# Mutational analysis of a nanobody against elongation factor 1-beta

The target is elongation factor 1-beta, a translation factor, from Candidatus Lokiarchaeota. The sequence used may represent a single domain.

Target sequence: MTENKPKKKKGPKTLLGVFEIIPDDMEGLDELMEKIIKPTVEKADGIVETYRVQDIAFGAKKIIARIILKERDGGTQPLEDALMGLEEVQRAECSMVSIIS

Starting nanobody (VHH): QVQLVESGGGLVQPRGSLRLSCAASGFTFSSYYMSWYRQAPGKEREMVSTISGKRGITNYSDSVKGRFTISRDNAKNTVYLHMNSLKPEDTAVYYCNALFRDGGPWGQGTQVTVSS

Folding the sequences together gives this model.
């Protein structure tokens, strides 16, 4: 018995998202990452692979985080929304998504 | 489109006070770090003060700390700079700016002149 509709093989893929996060406080970024951002990502079944801090202007800083996720409904948007909802985070958005497995 | 409009500058005596305002439009104001800068003739533009969007965390340059207070009203899309104990060296054009991903535009600024 065969199904009539075309389907691409679609197992749970592993995604790599590059998230750009602007903190609400420019100090204490390592503690923010360890105590707030990583746990939030882990609750979304993601893993922060690496991150770096980029100076963007006049003492302001941005966190660039590479986050590993399984493919899911809504893509990266649910995690963006969760990060954006943190009072310790001014802005969060995913700027790039790649399939890595 | 992003607009930033500074106002409230003027001529003031030493030890006087002024309140500057910056009206913002064209972006989600409460999600942006807001800053005041100043530029005196022949000098580089310098940061004066910053305030975060969510918790209102403030920072000040050493030259204004204790004399200037930054505040914001997210309902009015406005950031303020309350300047007290003004000195002739505070004479400059004052600008506000937001932390935009691509730098964003600057306004025309507002002139503050403290007589010597």
């Amino acid at each position: 018995m065969t199904e009539n509709k075309p389907k691409k093989k679609k197992g749970p893929k592993t995604l790599l998202g590059v998230f750009e996060i602007i903190p609400d406080d420019m100090e204490g970024l390592d503690e923010l990452m360890e105590k707030i951002i990583k746990p939030t990502v882990e609750k979304a079944d993601g893993i922060v692979e690496t991150y770096r801090v980029q100076d963007i202007a006049f003492g302001a800083k941005k966190i660039i985080a590479r986050i590993i996720l399984k493919e899911r409904d809504g893509g990266t948007q649910p995690l963006e929304d969760a990060l954006m909802g943190l009072e310790e985070v001014q802005r969060a958005e995913c700027s790039m998504v790649s399939i890595i497995s | 489109q992003v607009q930033l409009v500074e106002s409230g500058g003027g001529l003031v005596q030493p030890r006087g006070s002024l309140r500057l305002s910056c009206a913002a439009s064209g972006f989600t104001f409460s999600s942006y770090y807001m800053s005041w800068y100043r530029q005196a003739p022949g000098k580089e533009r310098e940061m004066v003060s910053t305030i975060s969007g969510k918790r209102g965390i403030t920072n000040y340059s050493d030259s204004v700390k204790g004399r200037f207070t930054i505040s914001r009203d997210n309902a009015k899309n406005t950031v303020y700079l309350h300047m007290n104990s003004l000195k002739p060296e505070d004479t400059a054009v004052y600008y506000c700016n937001a932390l935009f991903r691509d730098g964003g535009p600057w306004g025309q600024g507002t002139q503050v002149t403290v007589s010597s």

The target site includes two acidic loops, D24–M26 and L86–V89, helix residue M84, strand residues Q90, R91 and E93, and the nonpolar residues I56, F58 and A60. Each chain is numbered sequentially, without an antibody numbering scheme. All structures are modelled, and effects on binding are judged from a computed score rather than measured. Each variant is compared with the baseline, the best design up to that point.

## K54H

K54H, in CDR2, comes out behind the starting design in the prediction. Binder K54 hydrogen-bonds to the backbone of target M84, L86 and V89 and lies against D24, E87, V89 and Q90. Histidine retains only the main-chain bond to target D24, probably because it lacks lysine's reach and ammonium group.

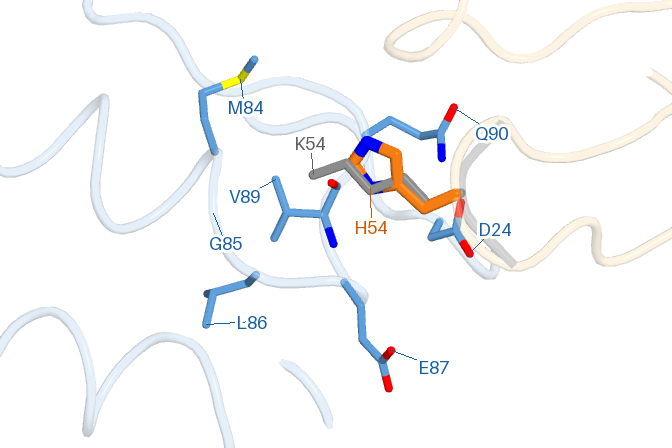
K54H near target D24, M84, L86 and V89, with the old side chain in gray, the new one in orange and target residues in blue. These views use one predicted model apiece and draw its polar contacts as dashes; some don't hold up in repeat predictions, and the text doesn't count them.

## R55F

R55F, also in CDR2, is predicted to impair binding severely. The arginine forms a salt bridge with target D24, hydrogen-bonds to the E87 backbone and contacts E88. The variant cannot be placed reliably on the target, but an uncharged ring is plausibly a poor partner for these acidic residues.

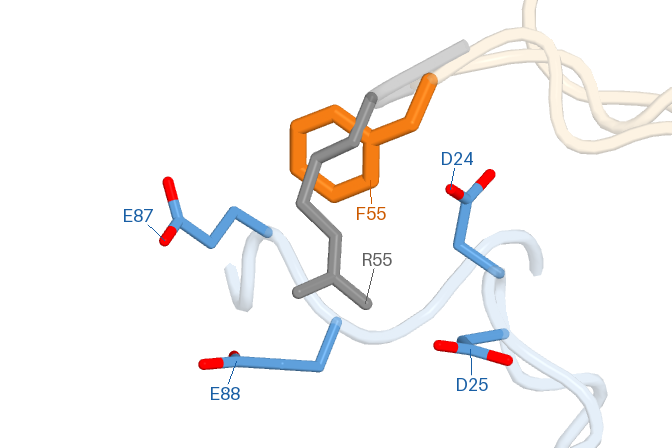
R55F with target D24, D25, E87 and E88.

## L99P

The CDR3 mutation L99P is far inferior by the score. Binder L99 makes hydrophobic contact with target I56 and A60, and no dependable complex emerges with proline. Proline may both remove this packing and distort the loop.

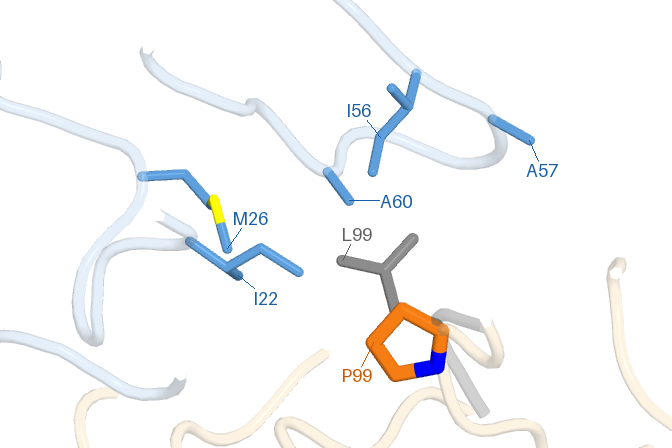
L99P with target I22, M26, I56 and A60.

## G53A

G53A, in CDR2, is expected to hurt. The glycine backbone hydrogen-bonds to target D24 and Q90, whereas alanine keeps the D24 bond and only rests against Q90. Binder S31 also loses contact with target R91, and binder K54 with Q90, suggesting that even a methyl group crowds the interface.

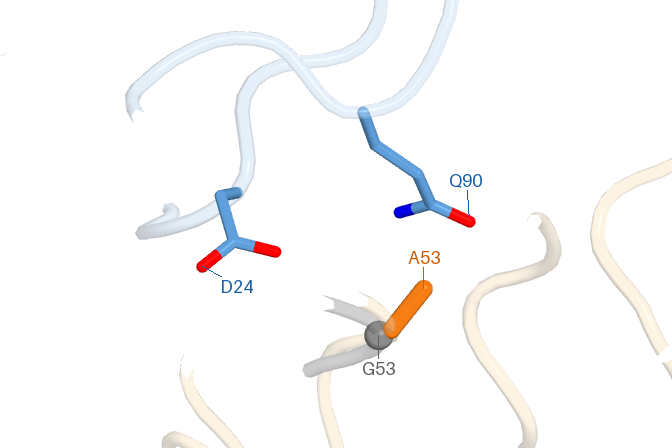
G53A with target D24 and Q90.

## G53T

With G53T, the design falls far behind in the prediction. Its placement is too uncertain to show what becomes of glycine's bonds to target D24 and Q90. A branched side chain would plausibly worsen the crowding inferred for alanine.

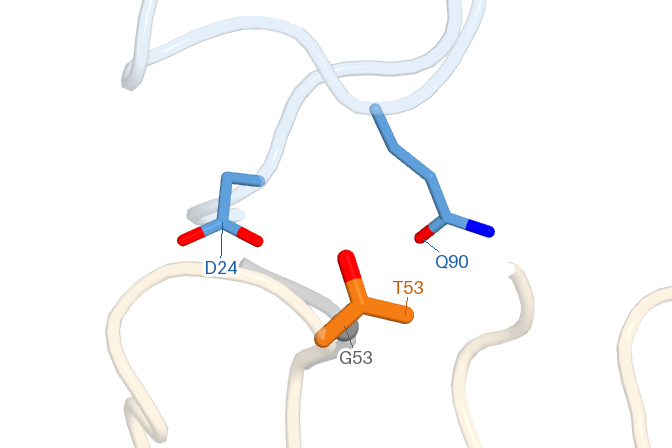
G53T beside target D24 and Q90.

## R55K

R55K is inferior by the score. Lysine keeps the main-chain bond to target D24 and still touches D24, E87 and E88, but the salt bridge and the bond to the E87 backbone disappear. Binder K54 and L99 also lose contact with target Q90 and A60, respectively. Positive charge alone seems insufficient without arginine's reach and geometry.

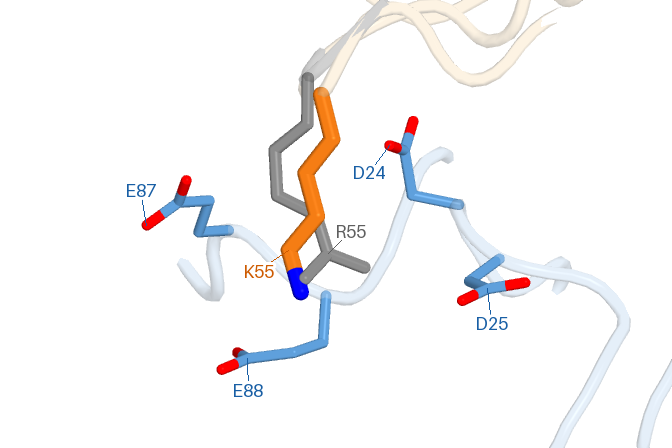
R55K with target D24, D25, E87 and E88.

## Y33W

Y33W, in CDR1, is predicted to improve binding and becomes the baseline. Tryptophan preserves tyrosine's packing against target M26 and Q90 and its main-chain bond to Q90. It adds a hydrogen bond to the target P23 backbone and contacts with D24 and D25. The larger indole, with its NH donor, appears to fit this loop well enough to outweigh a lost contact between binder K54 and target Q90.

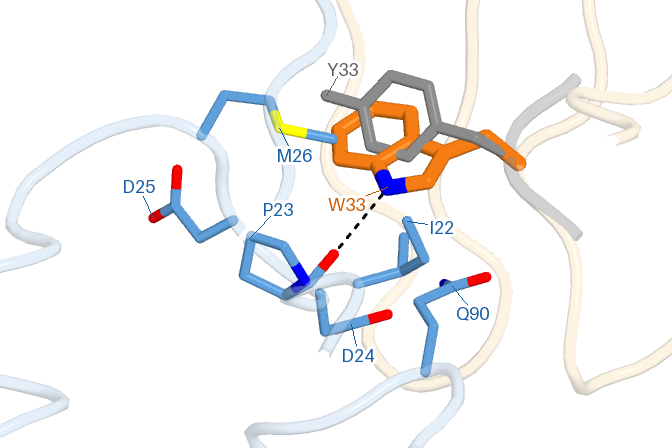
Y33W with target P23, D24, D25, M26 and Q90.

## Y32F

On the Y33W baseline, Y32F leaves the score essentially unchanged and is not retained. Both residues lie against target R91 and bond to Q90 through their main chain. The tyrosine hydroxyl makes no hydrogen bond in this background, which may explain why it is dispensable.

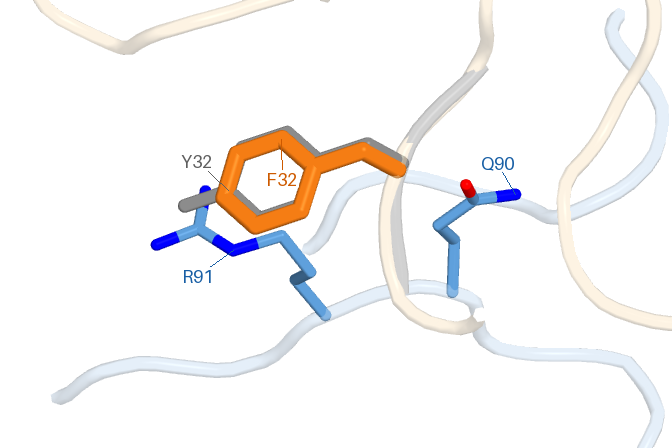
Y32F with target Q90 and R91.

## R55F on the Y33W baseline

In the presence of W33, R55F again comes out far behind in the prediction. Phenylalanine keeps the main-chain bond to target D24 and touches D24 and E87, but loses the salt bridge and the E88 contact. Elsewhere, binder W33 and Y37 separate from target D25 and F58, respectively, and binder K54 loses its bond to M84. New contacts from binder K54 to target D24 and binder S61 to target F58 apparently do not compensate.

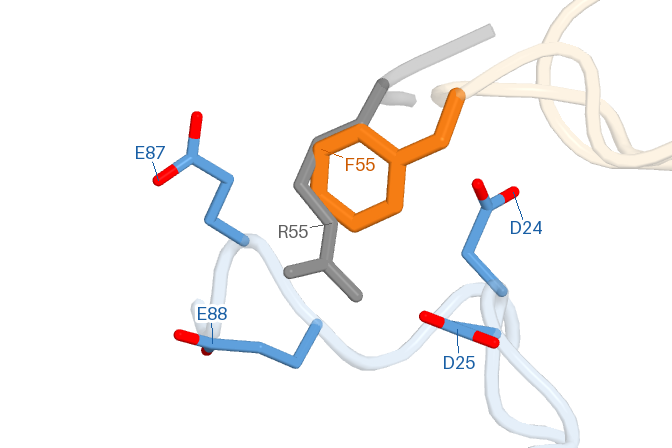
R55F beside target D24, D25, E87 and E88.

## S31Y

The CDR1 mutation S31Y is superior by the score, making S31Y/Y33W the baseline. Serine touches only target R91. Tyrosine keeps that contact, reaches target M84 and gains a main-chain hydrogen bond to R91. An aromatic ring suits both methionine and arginine side chains, so added packing may account for the gain.

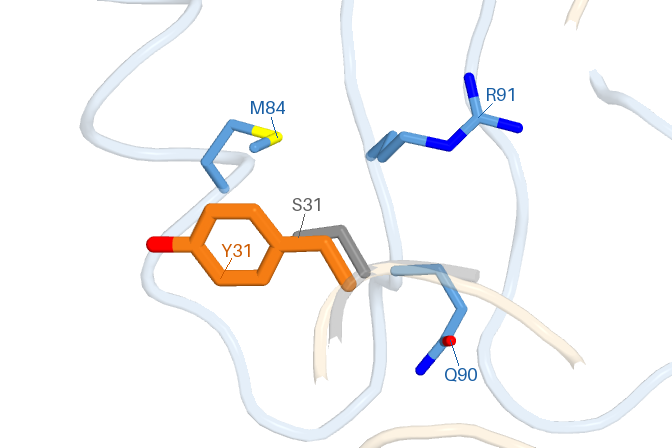
S31Y with target M84, Q90 and R91.

## G53Y

Against S31Y/Y33W, G53Y is expected to hurt greatly. Position 53 keeps its backbone bond to target Q90 but loses the one to D24. Main-chain bonds from binder Y31 to target R91, and from binder Y32 and W33 to Q90, also vanish. The bulky ring probably pushes CDR1 away from the target strand.

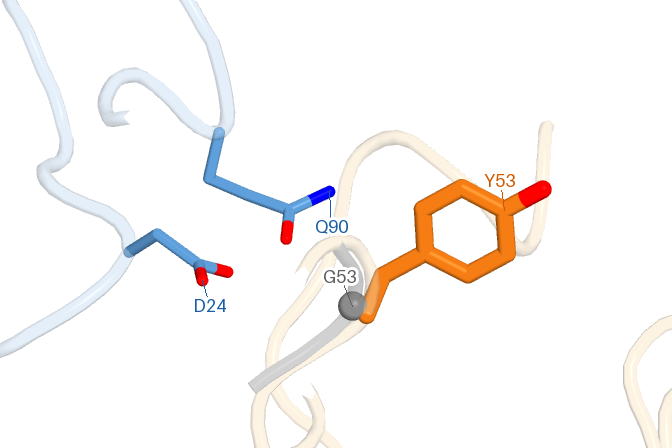
G53Y with target D24 and Q90.

## G53S

G53S is markedly inferior by the score. Like alanine, serine retains the bond to target D24 and trades the Q90 bond for simple contact. Binder Y31 loses its hold on target R91, and binder Y32 its bond to Q90. Even a small polar side chain thus appears to disturb CDR1.

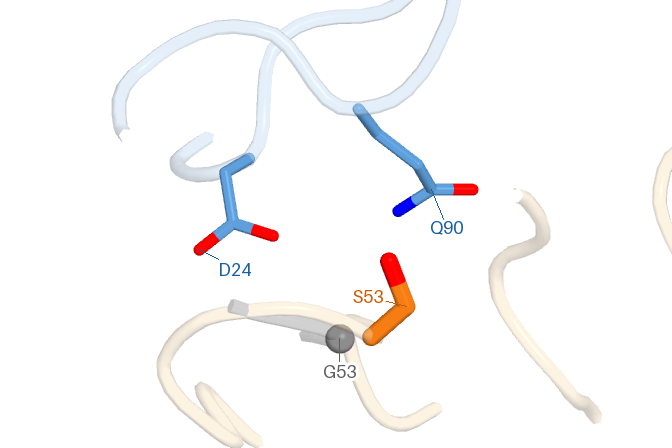
G53S near target D24 and Q90.

## G53L

A large impairment of binding is predicted for G53L. No reliable arrangement is available to compare with glycine's bonds to target D24 and Q90. The outcome is consistent with too little room for a side chain, or with a backbone conformation that favors glycine.

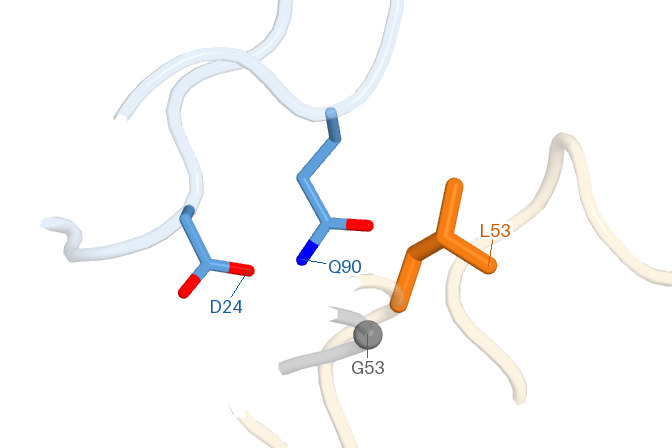
G53L alongside target D24 and Q90.

## S52R

S52R, in CDR2, ends up far behind in the prediction. Binder S52 sits against target D24 and hydrogen-bonds to both its side chain and its backbone. The variant's contacts are uncertain, but arginine is probably too large for this close fit despite its complementary charge.

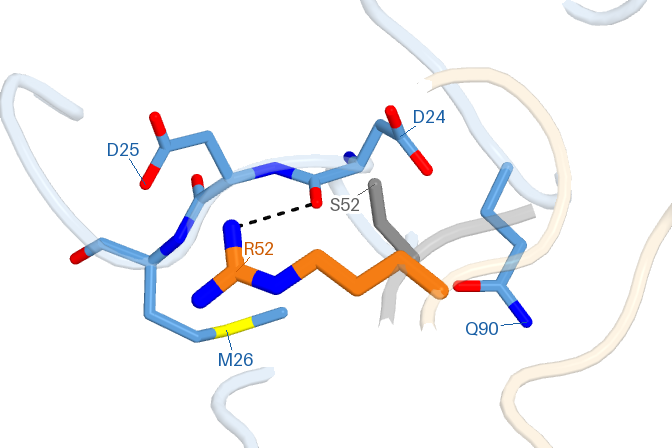
S52R with target D24, D25, M26 and Q90.

## Y32K

Y32K is predicted to impair binding substantially. Tyrosine rests on target R91 and bonds to Q90 through its main chain, while the lysine variant yields no trustworthy complex. Because phenylalanine is tolerated, likely causes are loss of the ring or repulsion from R91.

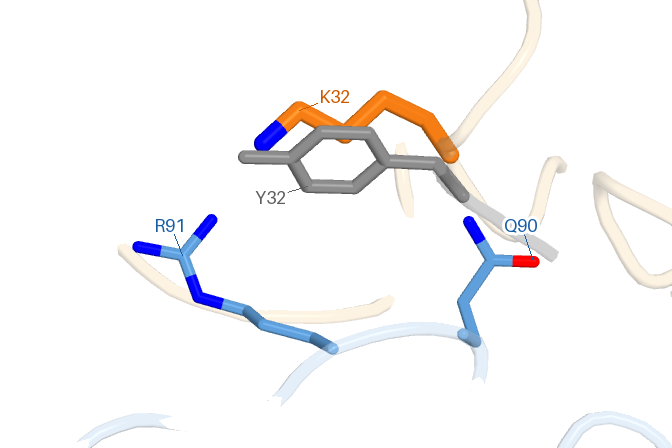
Y32K beside target Q90 and R91.

## W33Y

The reversion W33Y is inferior by the score, so W33 stays. Tyrosine gives up the bond to the target P23 backbone and the packing against D24 and D25. It gains a bond to the D24 backbone, and binder K54 regains contact with target Q90. The indole's broader fit therefore seems preferable with either serine or tyrosine at binder position 31.

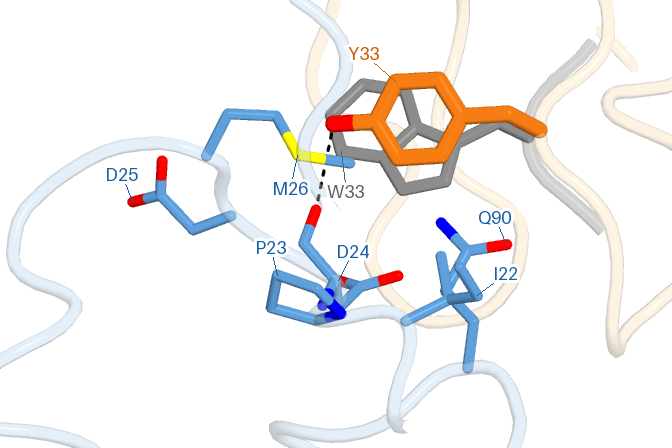
W33Y with target P23, D24, D25, M26 and Q90.

## S31Y/Y33W

The best design overall is S31Y/Y33W. It comes out far ahead of the starting nanobody in the prediction, and its interface is modelled with moderate confidence.

Final sequence: QVQLVESGGGLVQPRGSLRLSCAASGFTFSYYWMSWYRQAPGKEREMVSTISGKRGITNYSDSVKGRFTISRDNAKNTVYLHMNSLKPEDTAVYYCNALFRDGGPWGQGTQVTVSS

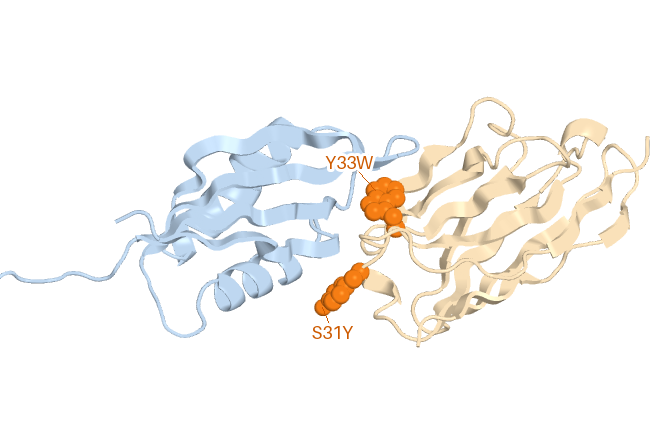
The final complex, with the target in pale blue, the binder in pale orange and the S31Y/Y33W side chains as orange spheres.

The predictions favor an aromatic CDR1 whose backbone bonds to target Q90 and R91. Tyrosine at binder position 31 reaches target M84, tyrosine or phenylalanine at 32 lies against R91, and tryptophan at 33 covers P23–M26.

In CDR2, they favor two small residues followed by two long basic ones. Binder S52 and G53 fit closely against target D24, binder K54 bonds to the backbone of M84, L86 and V89, and binder R55 pairs with D24.

In the final model, binder L99 touches target A60 and bonds to R91 through its main chain, although only proline is tested in its place. Binder Y37 and M47 against target F58, I57 against D25, and the salt bridge from R101 to E93 complete the interface, but their contributions are untested.

The predictions argue against adding a side chain at binder position 53 or replacing K54 or R55. They also disfavor proline at 99, lysine at 32 and arginine at 52. Although the site is acidic, positive charge appears to help only where the side chain also fits.